Redesigning a minibinder against a putative xylosidase

The target is Putative Xylosidase from Streptomyces azureus, possibly one domain of it: MPEGVIVDHALSETGEPSGLFTRVGGDQWEADFVVDPGEGAFTALRLDGGHCYRLHVAVSEVTAVARIGQVRSVLGSRPLPDSPITLRVRSTEPTWHGPDDIELGIGYGAGTDVLARLDGRYLSTEVAGGFTGRLVGMWTDSREVLVRRVRFAERRV

The starting binder, which is the current lead as we begin: EWREYTLDLSDEELAEYLRAGNVVAIAFDGDDGEPHYFPKDPDLSREENIARAARAFADPPVFFLYGPRRVRA

Structure prediction before any mutation:
Amino acid sequence: MPEGVIVDHALSETGEPSGLFTRVGGDQWEADFVVDPGEGAFTALRLDGGHCYRLHVAVSEVTAVARIGQVRSVLGSRPLPDSPITLRVRSTEPTWHGPDDIELGIGYGAGTDVLARLDGRYLSTEVAGGFTGRLVGMWTDSREVLVRRVRFAERRV
Amino acid sequence: EWREYTLDLSDEELAEYLRAGNVVAIAFDGDDGEPHYFPKDPDLSREENIARAARAFADPPVFFLYGPRRVRA
Repeated sequence: MPEGVIVDHALSETGEPSGLFTRVGGDQWEADFVVDPGEGAFTALRLDGGHCYRLHVAVSEVTAVARIGQVRSVLGSRPLPDSPITLRVRSTEPTWHGPDDIELGIGYGAGTDVLARLDGRYLSTEVAGGFTGRLVGMWTDSREVLVRRVRFAERRV
Repeated sequence: EWREYTLDLSDEELAEYLRAGNVVAIAFDGDDGEPHYFPKDPDLSREENIARAARAFADPPVFFLYGPRRVRA
């Protein structure tokens, strides 16, 4: 029986990393990626390669990182939990002038160990442009990641 | 109201489609929750395949699987 899908670091014909992802257009949604990660695996909300908020897996830790053009900031980290882990990206209603707030964390059932919360405005098409809009997904830049399950929840009007 | 979708990547039907190398997207039918697999058009770019699949499934979420992929079994 299959255990899940392997996402690896092979590049597409356009130079993009292989991945498992969905488009998101509004606020008030949540995505969980239940994974057995290798070093270099990451989940992210991304507009393009230079505009993303990611949870990056290293040898012994998970690190929340924001990239906004030439600016890169490490926002927090946690020891890497035992596999499988739930990497969670959440969009909530904004607390300020942006379109949403973005929360990056490790899921434990209904609860979240939040590593970072950021204004979502820096991941807008106005800032970076883009063909596909914002994507939330699972990628890797070195070792393979086994993705066992994806959960996506959204508020509908 | 909140709606929730779960993609079980250990599903054997999904594994068959992935072994054939043809899936670019997975959409959920909002009425019954069954996944629908959207084939890759090999003559189109990644962006064109994503746009085509996204237009076909405006309402439920569409998950894209792109690039070389393998199923662990």

The structures and binding effects described here are plausible, but all of them are computed predictions, not measurements.

Note on S10A+N22D: binding is predicted to stay put. Both replacements sit in binder loops. Ser10 rests against the target's Glu3, and Ala10 does the same with a smaller, nonpolar side chain. Asn22 has no steady contact with the target, and neither does Asp22. With so little altered at the interface, a flat result is unsurprising. The current lead stays as it was.

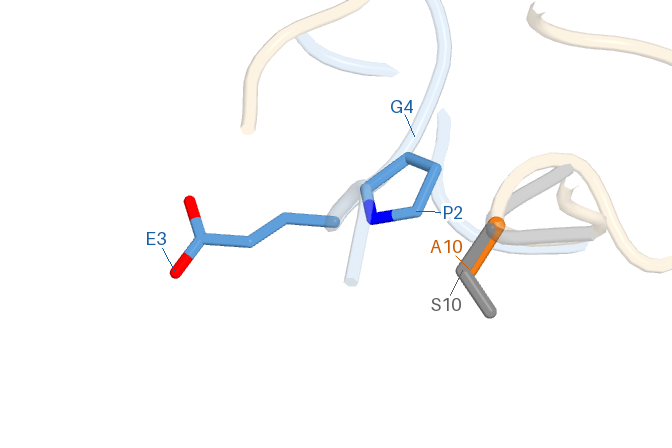
The binder's S10A replacement beside the target's Pro2, Glu3 and Gly4, with the old side chain in gray, the new one in orange and the target's residues in blue. These views use one predicted model apiece and draw its polar contacts as dashes; the text follows the consensus of the predictions, so the two can differ.

Relative to the current lead, L9F+F63N+A73N is predicted to make the binder a much poorer binder of the target. Loop residue Phe9 keeps Leu9's contacts with the target's Gly4, Val5, Val147 and Arg148, and adds Val150. Strand residue Phe63 sits against the target's Thr22, Val150 and Phe152, whereas Asn63 only grazes Phe21 and Thr22. At the binder's tail, Ala73's light contacts vanish. The whole pose also shifts. A likely contributor is the polar Asn in a largely greasy spot, though the replacements came together. The lead is unchanged.

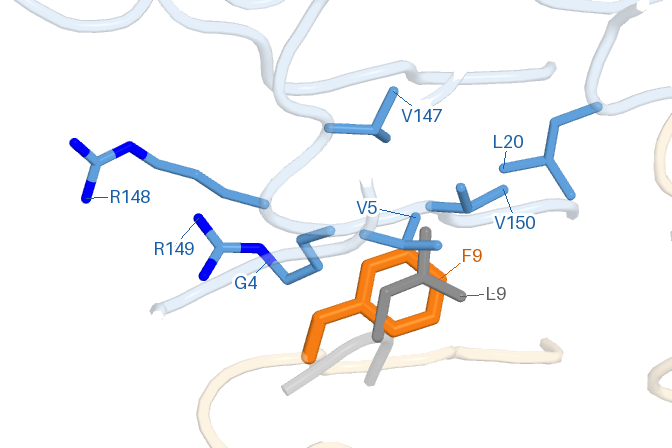
The binder's L9F replacement with the target's Gly4, Val5, Leu20, Val147, Arg148, Arg149 and Val150.

In terms of binding, W2D+E4W+E47I is predicted to be a large step backward from the current lead. In the lead, Trp2, on the binder's first strand, lies across the target's Gln28, Trp29, Ala153, Glu154 and Arg155. Glu4, on the same strand, forms a salt bridge with the target's Arg151. Glu47, on the second helix, only brushes Thr14. The model doesn't place the three new residues reliably, so their contacts can't explain the result. What we can say is that Asp2 lacks the broad aromatic surface of Trp2, and Trp4 lacks the charge of Glu4. The lead stands.

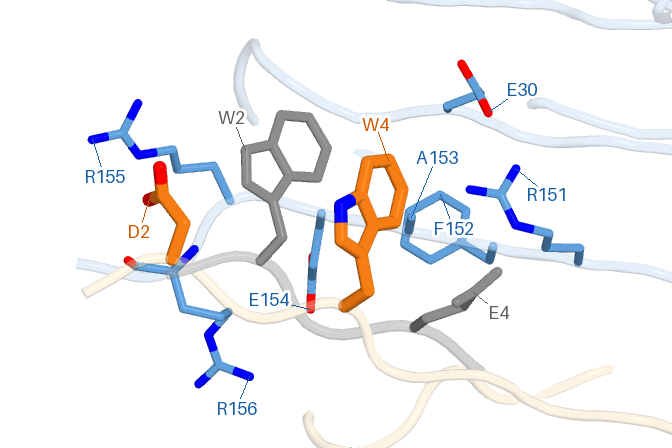
The binder's W2D and E4W replacements, laid onto the earlier design's pose, near the target's Glu30, Arg151, Phe152, Ala153, Glu154, Arg155 and Arg156.

The A15E+I26V+V71L variant is predicted to bind less strongly. Glu15, on the first helix, still leans on the target's Pro2, as Ala15 does. Position 26, on a strand, has no steady target contact before or after. In the loop near the binder's end, Val71 lightly touches the target's Pro2 and Gly4, while Leu71 lightly touches Glu3 and Gly4. These are small differences, and they don't explain the predicted loss. The lead remains in place.

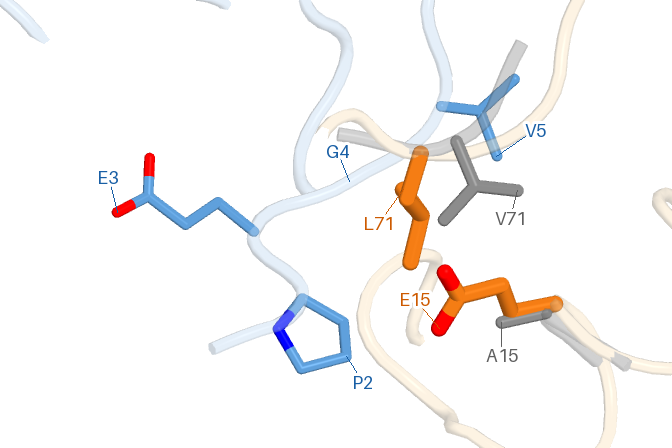
The binder's V71L and A15E replacements with the target's Pro2, Glu3, Gly4 and Val5.

With E4Q+L65M+Y66H, the binder is predicted to hold the target less firmly. On the first strand, Gln4 still hydrogen-bonds to the target's Arg151, but the salt bridge made by Glu4 is gone. On the fourth strand, Met65 touches the target's Leu20 more loosely than Leu65 does. Its neighbor Tyr66 sits against the target's Ser12 and pairs backbone to backbone with Gly19, and His66 keeps only a light touch on Gly19. Losing the negative charge opposite Arg151 may contribute, but the trio can't be untangled. None of it is carried forward.

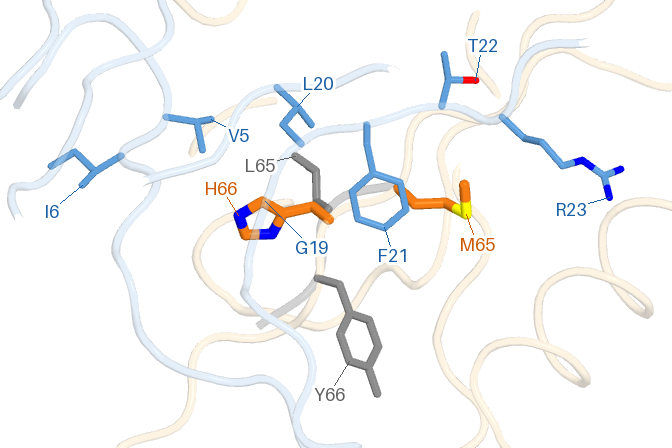
The binder's Y66H and L65M replacements with the target's Val5, Ile6, Gly19, Leu20, Phe21, Thr22 and Arg23.

Note on L7Q+E12R+Y66E: binding is predicted to go down. Gln7, on the first strand, keeps the backbone pairing that Leu7 has with the target's Val150. On the first helix, Glu12 rests on the target's Pro2, while Arg12 just skims Met1 and Pro2. Glu66 keeps Tyr66's contact with the target's Ser12 and its backbone bond to Gly19, but now also presses against Glu16. Two acids side by side tend to repel, which may be part of the cost. The lead is still the starting design.

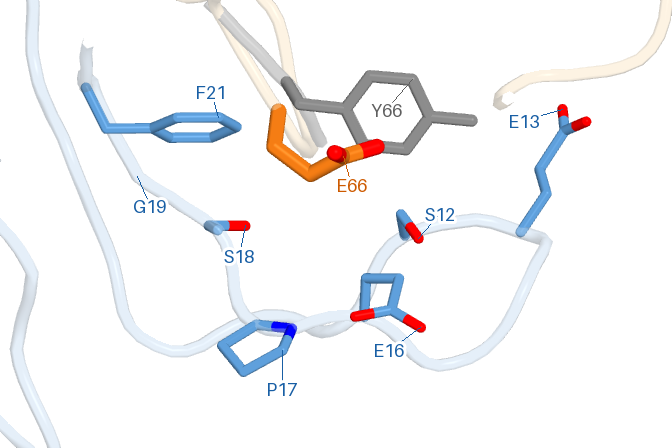
The binder's Y66E replacement with the target's Ser12, Glu13, Glu16, Pro17, Ser18, Gly19 and Phe21.

Relative to the current lead, S10E+P61R+Y66F is predicted to make the binder a better binder of the target. In the loop, Glu10 keeps Ser10's contact with the target's Glu3 and adds a salt bridge to Arg148. On the fourth strand, Pro61 only leans on the target's Phe152. Arg61 keeps that contact and adds a salt bridge to Glu154, plus hydrogen bonds to Thr22 and to the backbone of Arg23. Phe66 gives up Tyr66's contact with the target's Ser12, keeps the backbone bond to Gly19 and settles against Phe21. The new opposite-charge pairs are a reasonable explanation, though the three replacements share the credit. All three are carried forward in the new lead.

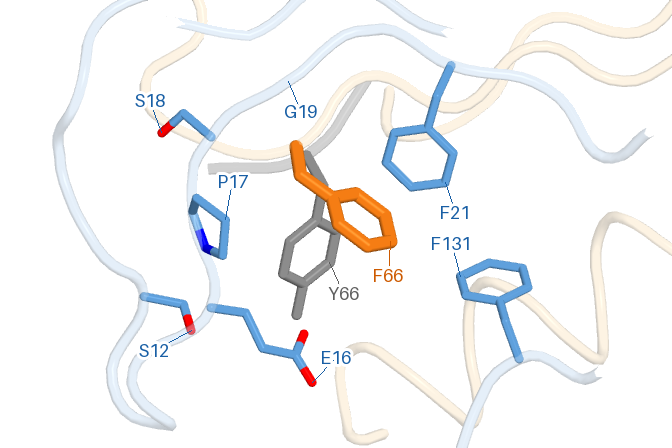
The binder's Y66F replacement with the target's Ser12, Glu16, Pro17, Ser18, Gly19, Phe21 and Phe131.

In terms of binding, R46K+P68V is predicted to be an improvement over the current lead. On the second helix, Lys46 keeps Arg46's salt bridge with the target's Glu16, with less side-chain packing. On the fifth strand, Pro68 sits against the target's Ala10, while Val68 sits against its Val5. Nearby, the binder's Leu7 gains contact with the target's Leu20, though the binder's Glu10 loses its salt bridge to Arg148 in this model. Val68 meeting another greasy side chain may help, but the pair isn't separated. Both replacements join the lead.

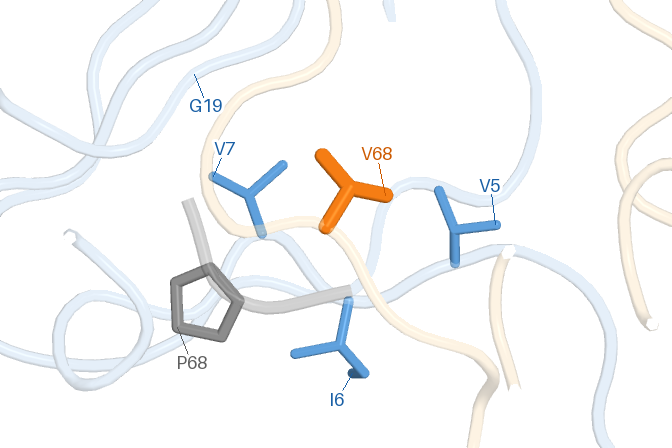
The binder's P68V replacement, with the old binder laid onto the new pose, near the target's Val5, Ile6, Val7 and Gly19.

The E1M+G67R+V71L variant is predicted to bind less strongly. Met1 keeps Glu1's backbone pairing with the target's Arg156. In the loop after the fourth strand, Gly67 has a backbone bond to the target's Asp8. Arg67 swaps it for a salt bridge with Glu16 and contact with Ser18. Leu71 lets go of the target's Val5, reaches Leu146 and gains a backbone bond to Gly4. New contacts appear alongside the lost ones, so the contacts don't explain the predicted drop. The lead doesn't change.

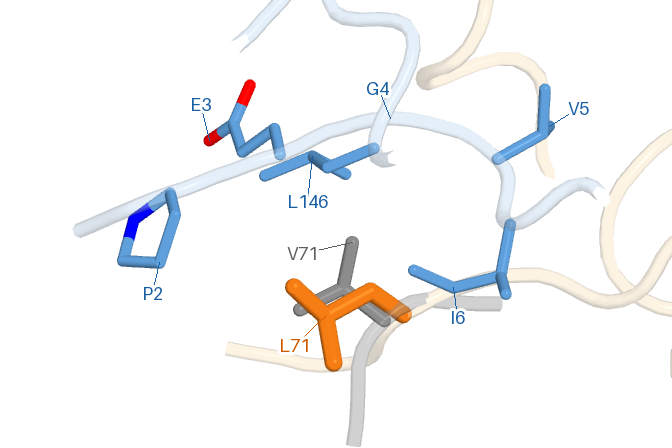
The binder's V71L replacement with the target's Pro2, Glu3, Gly4, Val5, Ile6 and Leu146.

With E4R+Y5N+A54E, the binder is predicted to hold the target more firmly. On the first strand, Arg4 drops Glu4's salt bridge with the target's Arg151 and rests on Ala153 instead. Asn5 keeps the backbone pairing with the target's Phe152 but loses Tyr5's side-chain contacts with Phe152, Glu154 and Arg156. On the second helix, Ala54 touches nothing steadily, while Glu54 forms a salt bridge with the target's Arg23. The binder's Arg3 also picks up a salt bridge with Glu154. These two new charge pairs may outweigh what is given up. All three replacements go into the new lead.

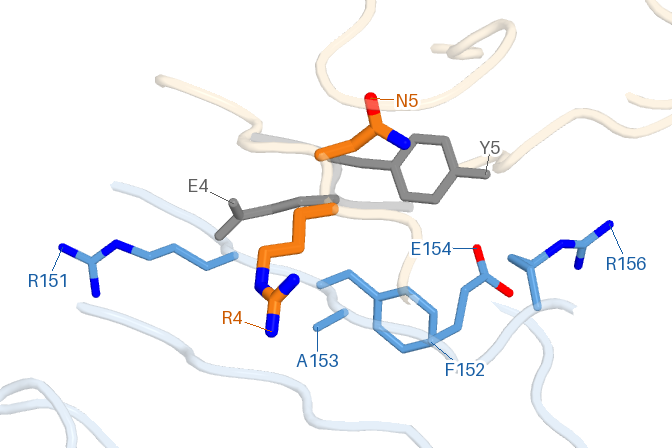
The binder's Y5N and E4R replacements with the target's Arg151, Phe152, Ala153, Glu154 and Arg156.

Note on E1D+A73R: binding is predicted to go down by a large margin. Both replacements are at the binder's ends. Glu1 pairs backbone to backbone with the target's Arg156. Asp1 loses that bond and only grazes Glu154, Arg155 and Arg156. Arg73 lightly touches the target's Met1 and Glu3, where Ala73 lightly touches Glu3 alone. Asp has the same charge as Glu, so charge doesn't account for the change at position 1, and the contacts seem too modest to explain so large a drop. The lead is kept.

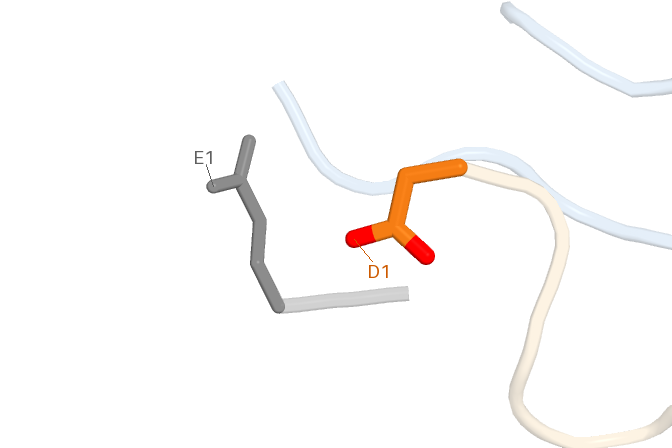
The binder's E1D replacement, with the old binder laid onto the new pose and no target residue close enough to be drawn.

Relative to the current lead, L9Y+D59S+R61H is predicted to make the binder a much poorer binder of the target. In the lead, Leu9 has backbone bonds to the target's Gly4 and Arg148 and sits against Val5 and Val147. Tyr9 loses those bonds and both valines, resting on Gly4, Arg148 and Arg149. Ser59, in a loop, ends Asp59's salt bridge with the target's Arg156. His61 still reaches Phe152 and Glu154, but not Thr22 or the backbone of Arg23. An uncharged Ser can't replace Asp's charge opposite an Arg, and that is probably one cost among several. The lead holds.

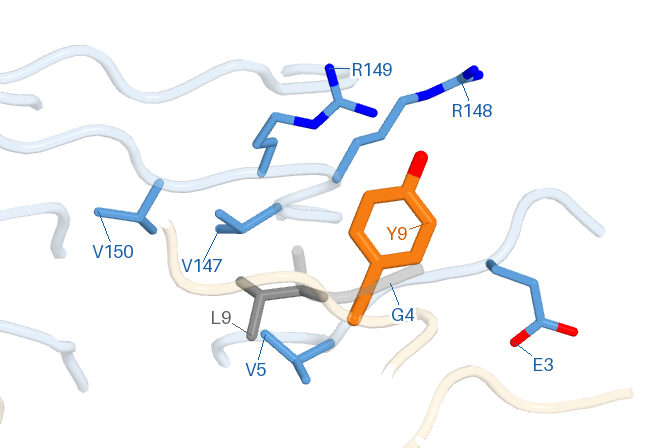
The binder's L9Y replacement with the target's Glu3, Gly4, Val5, Val147, Arg148, Arg149 and Val150.

In terms of binding, R61S+E54K+V68A is predicted to be a large step backward from the current lead. Ser61 keeps one hydrogen bond to the target's Glu154 and loses Arg61's other contacts. Lys54 replaces the Glu54 salt bridge with a positive charge close to the target's Arg23, also positive. Ala68 leaves the target's Val5 and Val7 for faint contact with Ile6 and Leu11. The like charges at position 54 plausibly hurt, but no single replacement can be blamed. The lead stays put.

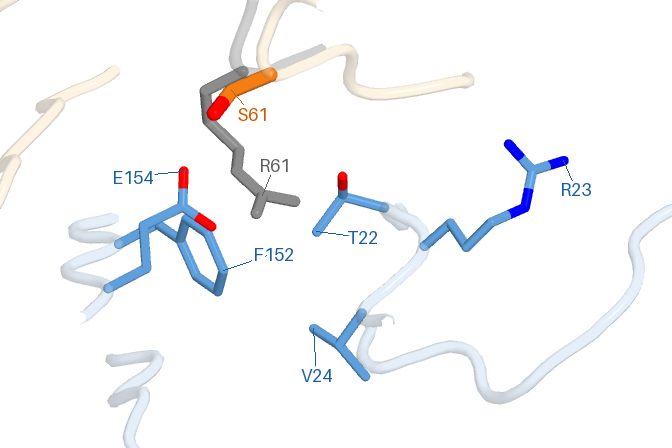
The binder's R61S replacement with the target's Thr22, Arg23, Val24, Phe152 and Glu154.

The E10S+E54A+R61P variant is predicted to bind much less strongly. Ser10 keeps contact with the target's Glu3 but loses the salt bridges Glu10 makes with Arg148 and Arg149. Ala54 loses the one to the target's Arg23. Pro61 retains Phe152 but loses Arg61's salt bridge to Glu154 and its hydrogen bonds. Each replacement removes a charge that has an opposite partner, which likely explains much of the predicted loss. Nothing is carried forward.

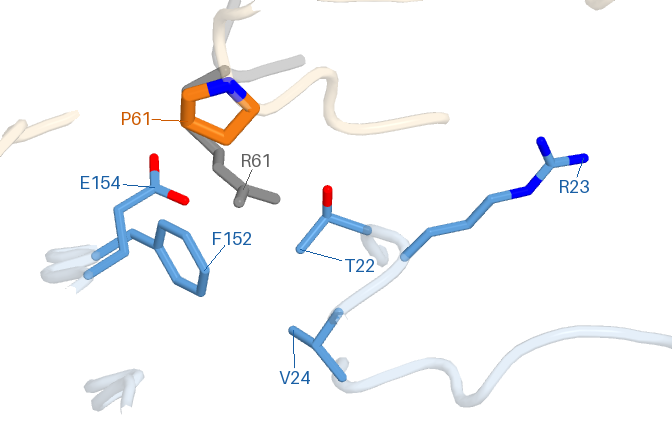
The binder's R61P replacement with the target's Thr22, Arg23, Val24, Phe152 and Glu154.

With N5Y+I50M, the binder is predicted to hold the target just as firmly. Tyr5 keeps the backbone pairing with the target's Phe152 and regains side-chain contact with Phe152 and Glu154. Meanwhile, the binder's Arg3 loses its salt bridge to Glu154. On the second helix, Met50 moves from the target's Phe131, where Ile50 sits, to Phe21, one greasy contact for another. Gains and losses may simply offset. The lead keeps Asn5 and Ile50.

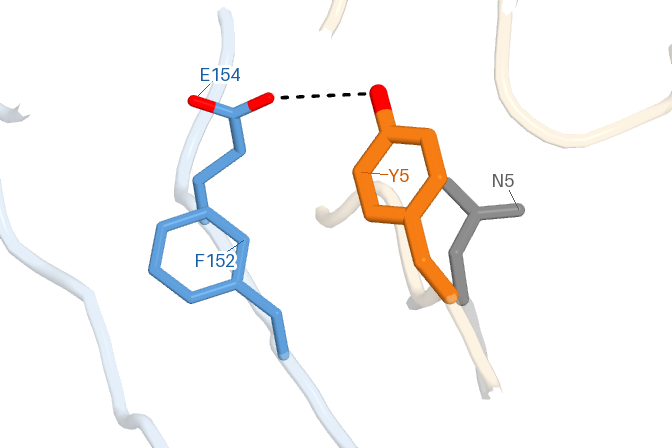
The binder's N5Y replacement with the target's Phe152 and Glu154.

Note on F63I+V71L: binding is predicted to go down by a large margin. Ile63 only skims the target's Leu20, Phe21 and Val150, where Phe63 is snug against Thr22, Val150 and Phe152. Leu71 keeps the target's Ile6 but loses Val71's backbone bond to Gly4. The pose shifts as well. Ile is greasy like Phe but smaller and not aromatic, so it may fill the site at position 63 less well. The lead is unaltered.

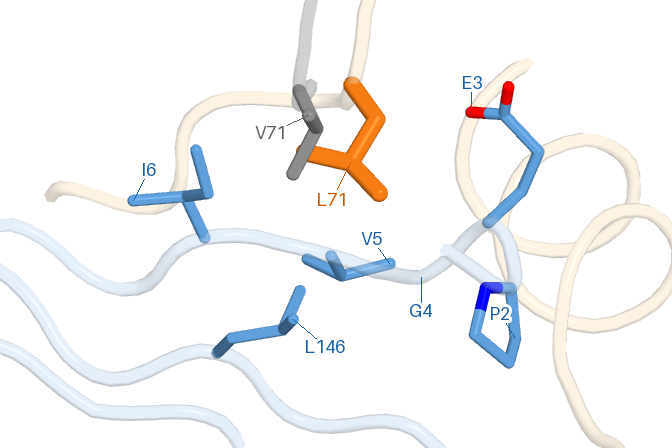
The binder's V71L replacement with the target's Pro2, Glu3, Gly4, Val5, Ile6 and Leu146.

Relative to the current lead, L9P+E10D+F63I is predicted to make the binder a much poorer binder of the target. Pro9 loses both of Leu9's backbone bonds, to the target's Gly4 and Arg148, along with contact to Val5 and Val147. Asp10 loses Glu10's salt bridges to Arg148 and Arg149 and sits near the target's Glu3, a like charge. Ile63 again makes only light contact, here with Phe21 and Thr22. Asp is shorter than Glu, which may leave the arginines out of reach. The lead is retained.

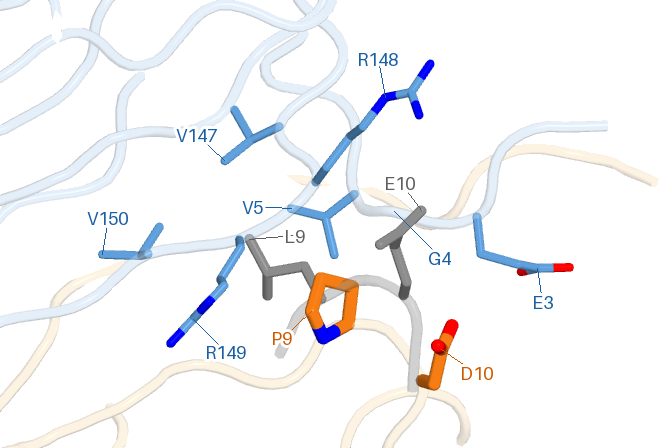
The binder's L9P and E10D replacements with the target's Glu3, Gly4, Val5, Val147, Arg148, Arg149 and Val150.

In terms of binding, T6V+K46R+I50W is predicted to be a step backward from the current lead. On the first strand, Val6 trades Thr6's contact with the target's Arg149 for a backbone bond to, and contact with, Val150. On the second helix, Arg46 only brushes the target's Glu13 and Glu16, without Lys46's salt bridge to Glu16. Trp50 moves from the target's Phe131 to Phe21. Elsewhere, the binder's Glu1 loses its backbone bond to Arg156. The lost charge pair at position 46 may matter, but the contacts don't isolate a cause. The lead carries on.

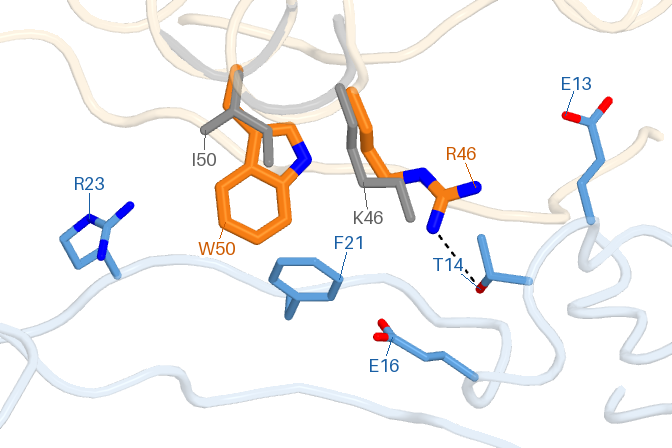
The binder's K46R and I50W replacements, with the old binder laid onto the new pose, near the target's Glu13, Thr14, Glu16, Phe21 and Arg23.

The V68A+R69K variant is predicted to bind less strongly. Ala68 has only slight contact with the target's Val5 and Ile6, where Val68 is firmly against Val5 and Val7. Next to it on the fifth strand, Lys69 keeps Arg69's backbone bond to the target's Ile6 and its salt bridges with Asp8 and Glu144, but loses contact with Leu11. The smaller Ala probably leaves some greasy surface uncovered, though Lys69 may share the blame. The lead is not replaced.

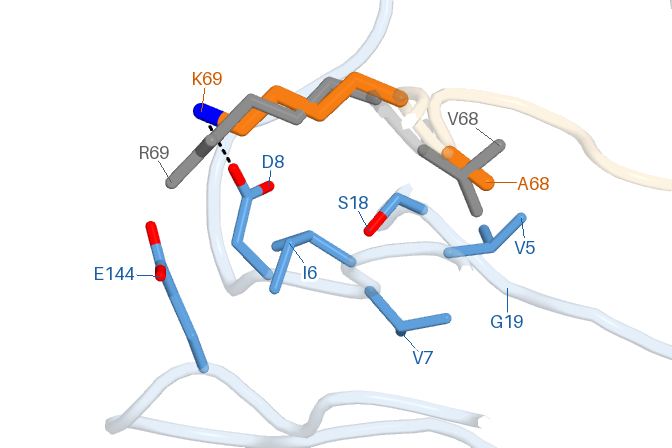
The binder's R69K and V68A replacements with the target's Val5, Ile6, Val7, Asp8, Ser18, Gly19 and Glu144.

So the overall best is the starting binder with S10E+P61R+Y66F, R46K+P68V and E4R+Y5N+A54E, and it is predicted to bind far better than the start: EWRRNTLDLEDEELAEYLRAGNVVAIAFDGDDGEPHYFPKDPDLSKEENIARAERAFADPRVFFLFGVRRVRA

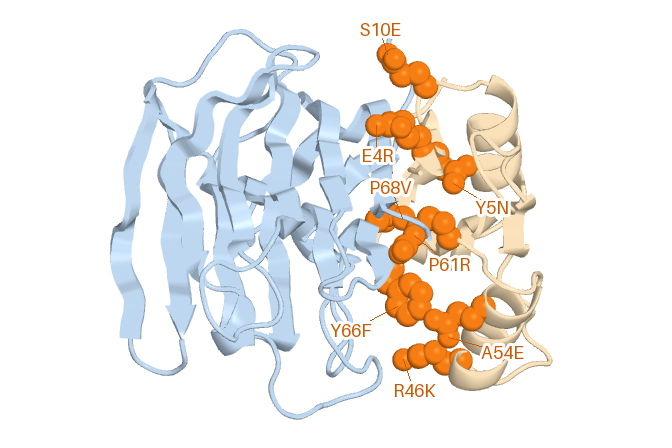
The whole final complex, with the target in pale blue, the binder in pale orange and the side chains that differ from the start as orange spheres.

What does this target want from a binder? The predictions favor binder strands that pair backbone to backbone with the target, with greasy side chains packed against it and charges matched around them. At position 63 they favor Phe: Asn and Ile both appear only in candidates predicted to be much poorer. At 9 they favor Leu over Phe, Tyr or Pro, and at 68 Val over Ala. At 66, Phe arrives with a predicted gain, while His and Glu arrive with predicted losses.

Around that core, the target offers charges to answer. The predictions favor an acid at 10 facing the target's Arg148 and Arg149, with Glu rather than the shorter Asp, and acids at 54 facing Arg23 and at 59 facing Arg156. They favor Arg at 61, where it can reach the target's Glu154, Thr22 and the backbone of Arg23; His, Ser and Pro there all come with large predicted losses. Lys46 suits the target's Glu16, and Arg69 suits its Asp8 and Glu144.

Other positions are less settled. Trp2 looks worth keeping, but it was changed only once, in company. Arg4 came in with a predicted gain whose source isn't isolated, and Asn5 and Tyr5 look interchangeable. Leu71 appears only in candidates predicted to be poorer, always with other changes. The predictions favor avoiding like charges that face each other, polar or undersized side chains in the greasy core, and replacements that cost a backbone bond. All of these replacements were made in groups, so treat each lesson as a lead to test singly.